# Designing a Minibinder Against a Bacterial DUF4287 Protein

The target was a bacterial DUF4287 domain-containing protein, of which the sequence below may represent one domain. Its binding site was largely helical, with nonpolar and aromatic side chains among histidines and positively charged residues.

Target sequence: MSDQKVKGPASYFPSIEKTYGQPIDHWLALLDGMRDRKHMEMVSVLKSEHGLGHGHANALVAHHRARNAG

Starting minibinder, 85 residues: SRENIKFAKKIKRILDELAQTILKYDIDVTMEIAMLYAEVGELAEKLAKKPIPSKRIMRKILKKLKKLIRLVAEAVKQKIKEQNN

This is the structural model for those sequences.
């Protein structure tokens, strides 16, 4: 896959790791557990249960979905 | 500043309302929509942390939020049209 070449959700990953103190793979594993949910449902879980902001949660979910759509 | 924080809170509430609309109408969240959400959210957080009011950042937020609202509204119109055919 060419995820490393595409500018987009990954541009937020350094800020996410710094803000919440967890590696990106931590968040992707959580999203793997709710793959049957809609985009904004996954965002809501990250926000309400894990304290993420709107921007960070959307970037993580968008990245996860793009990886798994292919 | 207090002005920055109040503005950022309003933006976050609007983002929540748009998320509820997206769920209500089962709107597909495209990469463009997701990245606009990410940008608006990040700018609102940045603004809330600034000690001095920043109308420049406020204008940038509003420009991107306006585009996000337009994309969601267009998607809602399309969903309603599909349901009423």
């Amino acid at each position: 896959m060419s995820d490393q070449k595409v500018k987009g959700p990954a541009s937020y990953f350094p800020s996410i790791e710094k803000t919440y103190g967890q590696p990106i793979d931590h968040w992707l594993a959580l999203l793997d557990g709710m793959r049957d949910r809609k985009h904004m449902e996954m965002v809501s879980v990250l926000k309400s249960e894990h304290g993420l902001g709107h921007g960070h949660a959307n970037a993580l979910v968008a990245h996860h979905r793009a990886r798994n759509a292919g | 500043s207090r002005e920055n924080i109040k503005f950022a809170k309003k933006i976050k509430r609007i983002l929540d309302e748009l998320a509820q609309t997206i769920l209500k109408y089962d709107i597909d969240v495209t990469m463009e929509i997701a990245m606009l959400y990410a940008e608006v959210g990040e700018l609102a957080e940045k603004l809330a942390k600034k000690p001095i009011p920043s109308k420049r950042i406020m204008r940038k937020i509003l420009k991107k939020l306006k585009k996000l609202i337009r994309l969601v509204a267009e998607a809602v119109k399309q969903k309603i049209k599909e349901q009423n055919n």

The binder's first helix lay against target Met40 and His54, the following loop reached target Lys38 and Arg65, and the second helix covered target Pro9, Tyr12 and Asn58. All structures and outcomes here came from computed predictions of the interface, not from measurements. Each round was compared with the baseline, the best design up to that point.

## Round 1: Asp28→Arg

Binder Asp28, in the loop, formed a salt bridge with target Arg65. Changing it to arginine was predicted to be harmless, and the baseline stood. Arg28 found no steady partner, and binder Val29 lost its backbone hydrogen bond to Arg65, suggesting that neither link contributed much.

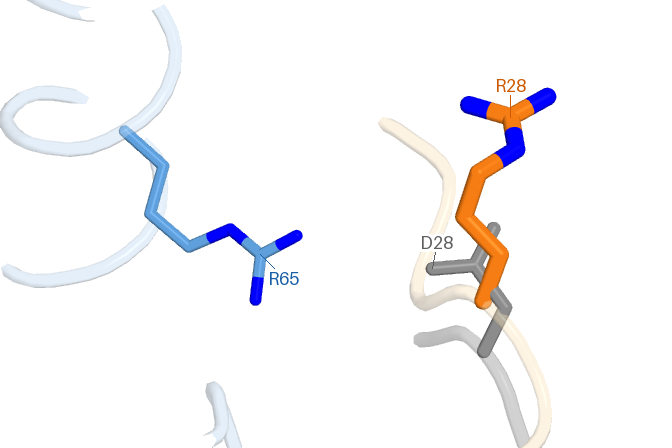
Asp28→Arg near target Arg65, with the old side chain gray, the new one orange and target residues blue. Dashes in these pictures mark polar contacts in a single prediction; the text counts only contacts that most of the models share.

## Round 2: Ala34→Thr and Ala38→Asn

Two alanines in the binder's second helix became threonine and asparagine. Ala34 had grazed target His39, Asn58 and Ala62, while Ala38 rested against target Tyr12 and Gly55. The pair scored far below the baseline and was dropped. No reliable binding pose emerged. Larger polar groups may have been hard to bury here, but neither edit could be blamed individually.

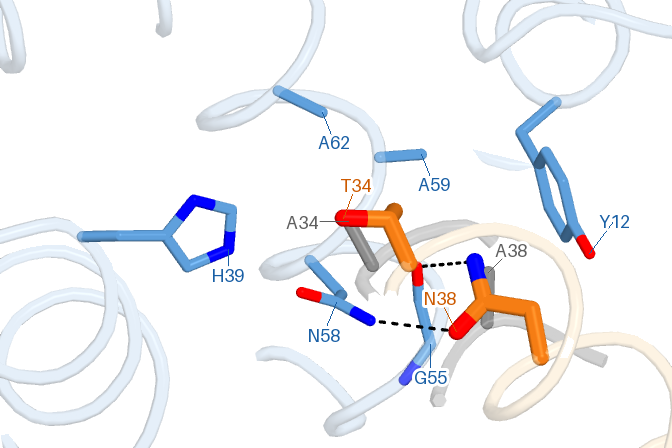
Ala34→Thr and Ala38→Asn, with target Tyr12, His39, Gly55 and Asn58.

## Round 3: Leu23→Ile

Binder Leu23, in the first helix, touched target Met40 and Glu41. Its isoleucine variant was a poorer predicted binder, so leucine stayed. Ile23 reached only Met40, and binder Ala19 lost its own contact with that methionine. Branching closer to the backbone probably fitted this surface less well.

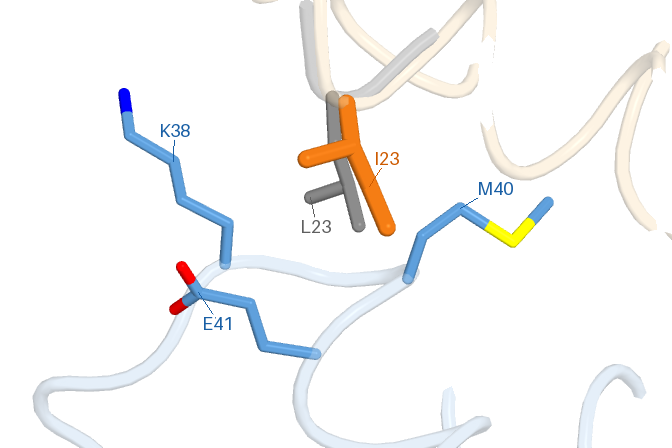
Leu23→Ile beside target Lys38, Met40 and Glu41.

## Round 4: Glu42→Val

In the second helix, binder Glu42 lay against target Tyr12 and hydrogen-bonded to target His56. Valine in its place was favored by the calculation and entered the baseline. Val42 gave up the hydrogen bond, kept Tyr12 and added target Gly55. A compact nonpolar group plausibly suited this patch better than a carboxylate, which is costly to withdraw from water.

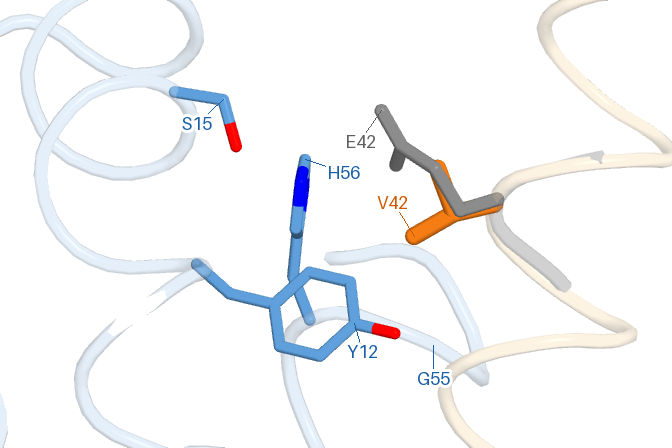
Glu42→Val with target Tyr12, Ser15, Gly55 and His56.

## Round 5: Ala38→Ile

Binder Ala38, whose methyl group met target Tyr12 and Gly55, was changed to isoleucine. The variant was expected to be a stronger binder and became the baseline. Ile38 contacted target Pro9, Tyr12, Asn58 and Ala59, apparently filling space that alanine had left empty without burying a polar group.

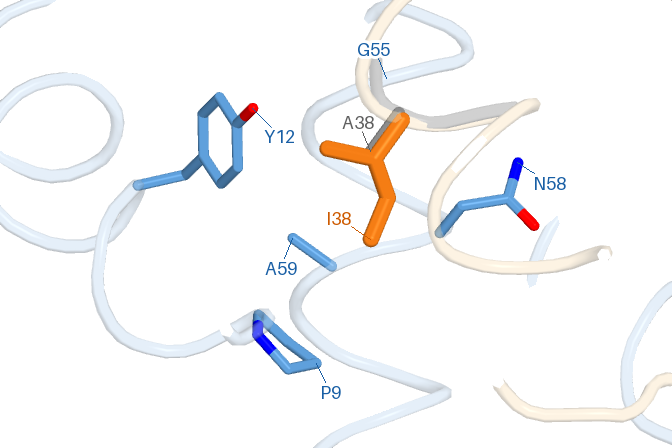
Ala38→Ile among target Pro9, Tyr12, Gly55, Asn58 and Ala59.

## Round 6: Lys12→Asn and Tyr37→Phe

Binder Lys12, in the first helix, only brushed target His54 in this baseline, while Tyr37, in the second, lay against target Met40 and Asn58. Their replacement by asparagine and phenylalanine was predicted to be helpful, and both edits were carried forward. Each new residue kept the same partners, so the contacts did not explain the gain or show which edit supplied it.

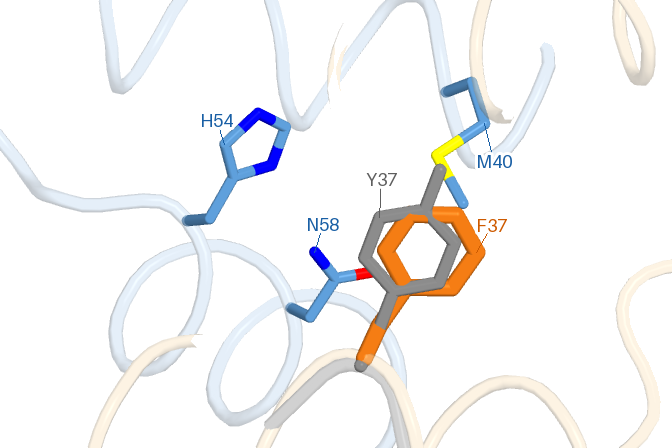
Tyr37→Phe beside target Met40, His54 and Asn58.

## Round 7: Asn12→Asp

Aspartate replaced binder Asn12, which lightly touched target His54. The variant scored about level with the baseline and was not adopted. Asp12 formed a salt bridge with target Lys47, but competition from water may have offset the attraction.

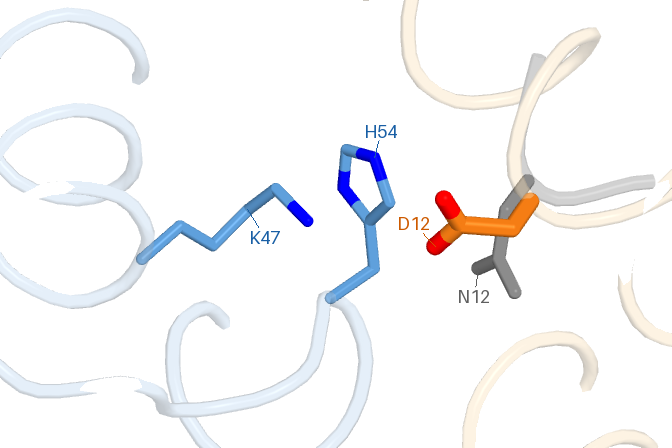
Asn12→Asp near target Lys47 and His54.

## Round 8: Met31→Trp

Binder Met31, in the second helix, sat against target Pro9 and Ala62. The calculation had no clear preference between it and tryptophan, so methionine remained. Trp31 touched the same two residues, suggesting room for a larger ring but little extra surface for it to use.

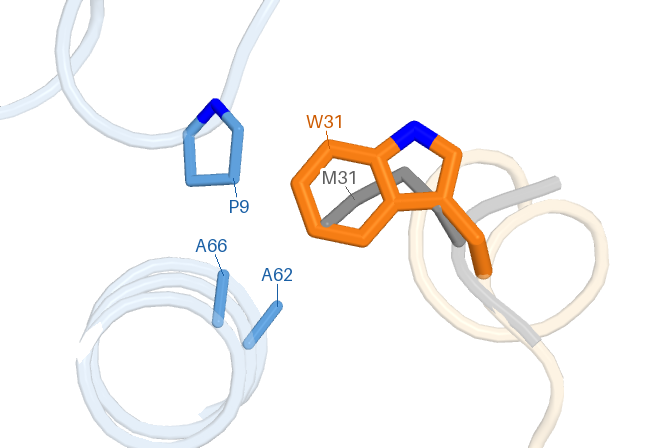
Met31→Trp with target Pro9, Ala62 and Ala66.

## Round 9: Asn12→Ser

Binder Asn12, still at the edge of target His54, was next changed to serine. Predicted binding was essentially unchanged, and asparagine was retained. Ser12 made both backbone and side-chain hydrogen bonds to His54. As with aspartate, new polar contacts here seemed to bring little net benefit.

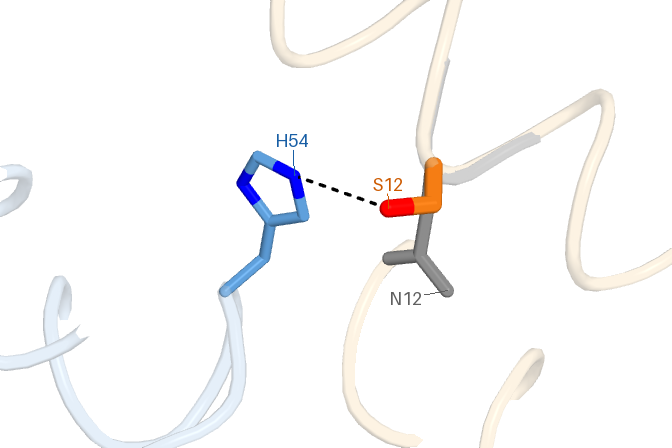
Asn12→Ser beside target His54.

## Round 10: Ile38→Tyr

Tyrosine replaced binder Ile38, which nestled among target Pro9, Tyr12, Asn58 and Ala59. The result was a far poorer predicted binder and was set aside. Tyr38 hydrogen-bonded to the backbone of target Lys7 and kept the earlier partners except Asn58. Its long, rigid side chain probably fitted badly in a space suited to isoleucine.

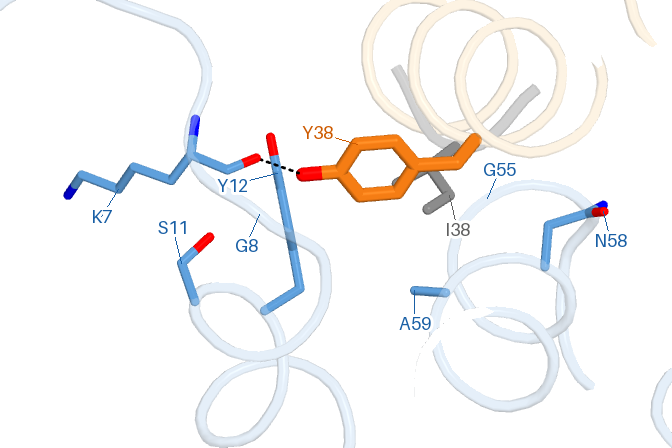
Ile38→Tyr with target Lys7, Tyr12, Asn58 and Ala59.

## Round 11: Ala19→Ile

Binder Ala19, in the first helix, contacted target Met40. Enlarging it to isoleucine was predicted to be neutral, leaving the baseline in place. Ile19 reached target His54 as well as Met40, and binder Asn12 gained packing and a backbone hydrogen bond with His54. The added contacts apparently counted for little.

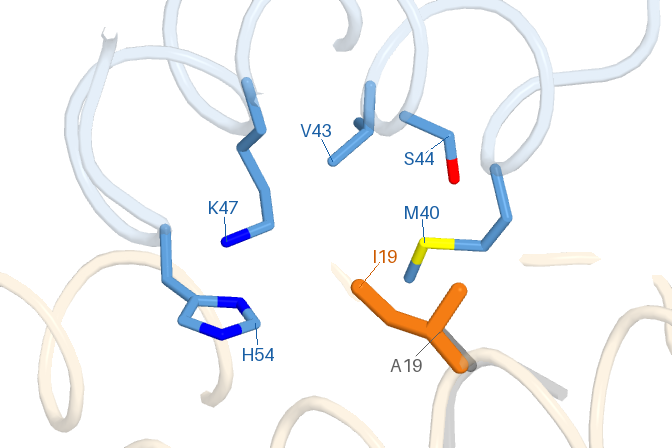
Ala19→Ile near target Met40, Lys47 and His54.

## Round 12: Ala19→Gly

Glycine removed the methyl group with which binder Ala19 met target Met40. This variant scored close to the baseline, which kept its alanine. Gly19 scarcely reached Met40. Together with the isoleucine result, this implied that packing at position 19 mattered little.

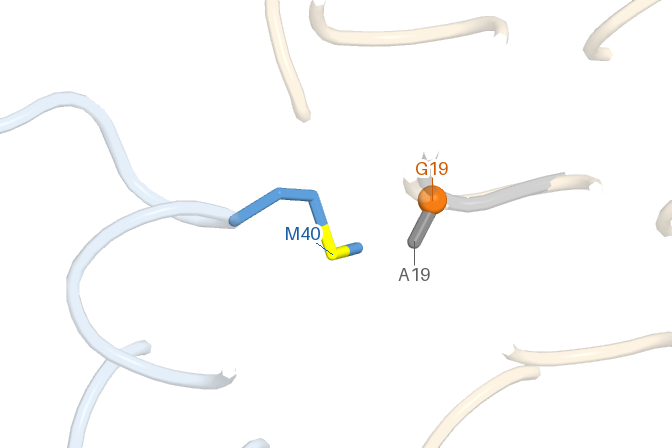
Ala19→Gly beside target Met40.

## Round 13: Asp16→Phe and Asp26→Pro

Binder Asp16, in the first helix, hydrogen-bonded to target His54, and Asp26, in the loop, formed a salt bridge with target Lys38. Substituting phenylalanine and proline was strongly disfavored by the calculation, and neither was kept. Both new residues merely skimmed those partners, although binder Phe37 gained contact with His54. Lost polar interactions or a loop constrained by proline could have been responsible.

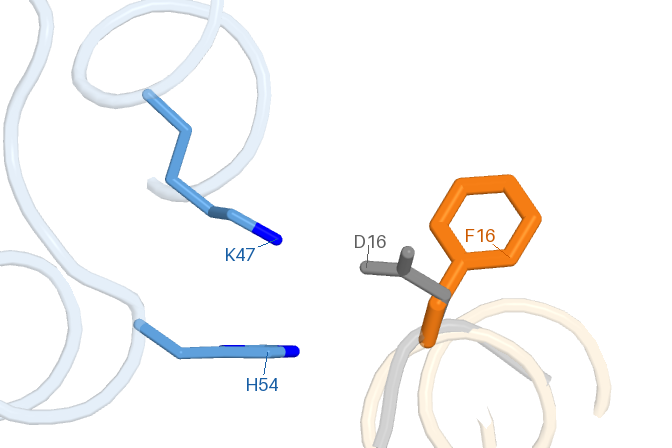
Asp16→Phe near target Lys47 and His54.

## Round 14: Asp16→Tyr and Ile22→Trp

In the binder's first helix, tyrosine replaced Asp16, the hydrogen-bond partner of target His54, and tryptophan replaced Ile22, which leaned on target Met40. The combination was predicted to be very harmful and was discarded. The binder could not be placed with confidence. Aromatic bulk may have crowded the interface, though the two effects were not separated.

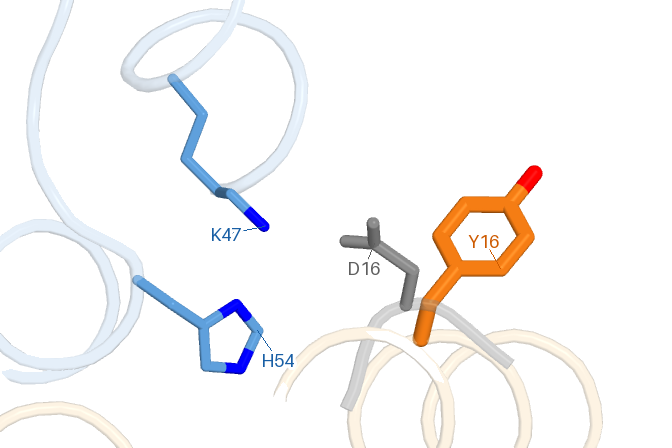
Asp16→Tyr with target Lys47 and His54.

## Round 15: Val29→Ser and Ile38→Thr

Binder Val29, in the loop, touched target His39 and Met40 and made a backbone hydrogen bond to target Arg65. Binder Ile38 contacted target Pro9, Tyr12, Asn58 and Ala59. With serine and threonine in their places, the design was expected to be a much weaker binder, and the baseline held.

Ser29 lost only Met40. Thr38 lay against target Tyr12 and Gly55 and hydrogen-bonded to the backbones of Gly55 and Ala59, but lost Pro9 and Asn58. The new bonds seemingly could not repay the loss of nonpolar packing at one or both positions, nor could added contact between binder Asp26 and target Lys38.

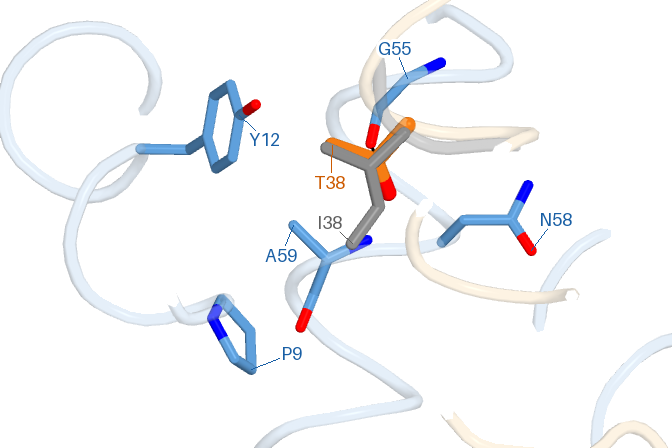
Ile38→Thr among target Pro9, Tyr12, Gly55, Asn58 and Ala59.

## Round 16: Ile38→Lys

Binder Ile38, seated against target Pro9, Tyr12, Asn58 and Ala59, was changed to lysine. The variant scored far below the baseline, so isoleucine stayed. The lysine retained only Tyr12 and Ala59, and probably paid both for poorer packing and for bringing a charge into a sheltered space.

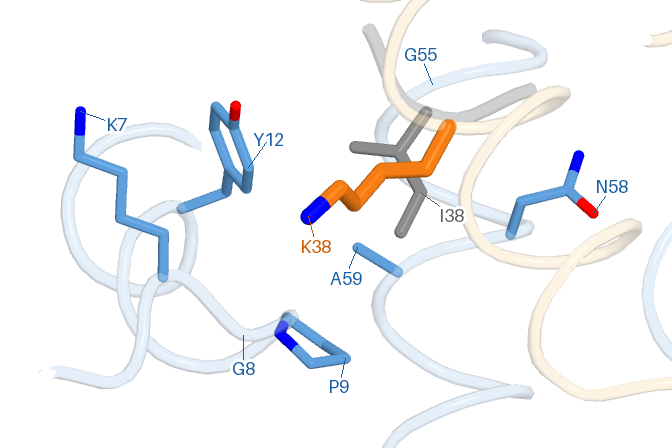
Ile38→Lys with target Pro9, Tyr12, Asn58 and Ala59.

## Round 17: Asp26→Asn

Asparagine replaced binder Asp26, the loop's salt-bridge partner for target Lys38. The edit was predicted to be harmless but offered no gain and was not carried forward. Asn26 hydrogen-bonded to the same lysine, suggesting that a neutral polar group sufficed.

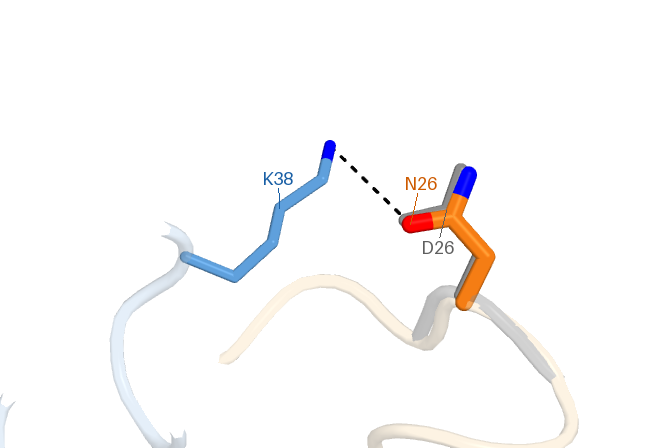
Asp26→Asn beside target Lys38.

## The best design

The overall best was the design from round 6, carrying Lys12→Asn, Tyr37→Phe, Ala38→Ile and Glu42→Val. It was a far better predicted binder than the start, with a confidently modelled interface.

Final sequence: SRENIKFAKKINRILDELAQTILKYDIDVTMEIAMLFIEVGVLAEKLAKKPIPSKRIMRKILKKLKKLIRLVAEAVKQKIKEQNN

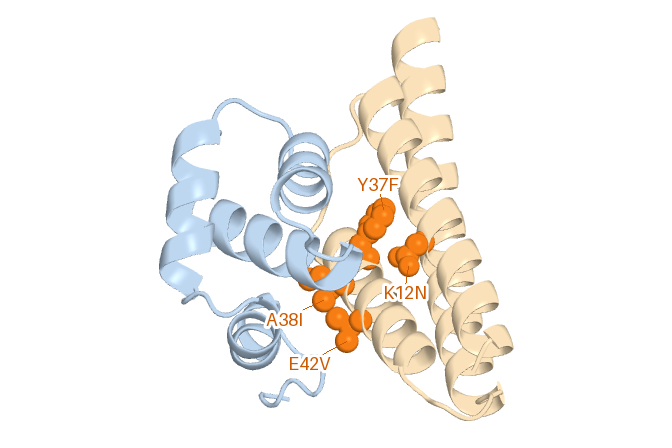
The final complex, with the target pale blue, the binder pale orange and side chains that differ from the start as orange spheres.

## What the target wanted from a binder

The predictions favored closely fitted nonpolar side chains on the binder's second helix: isoleucine at 38 against target Pro9, Tyr12, Asn58 and Ala59, and valine at 42 against target Tyr12 and Gly55. Binder Ile22, Leu23, Val29 and Phe37 surrounded target Met40. Leucine was preferred to isoleucine at 23, while Phe37 was tested only together with Asn12.

Binder positions 12, 19, 28 and 31 tolerated the single edits tried, and position 26 accepted aspartate or asparagine. Keeping binder Asp16 opposite target His54 appeared prudent, although it was only ever replaced in paired edits.

The calculations argued most clearly against tyrosine or lysine at binder position 38. They also disfavored paired edits that put polar groups at 38 and either 29 or 34, or that combined an aromatic residue at 16 with Trp22 or Pro26. Overall, they rewarded nonpolar groups of suitable size and shape more than additional hydrogen bonds or salt bridges.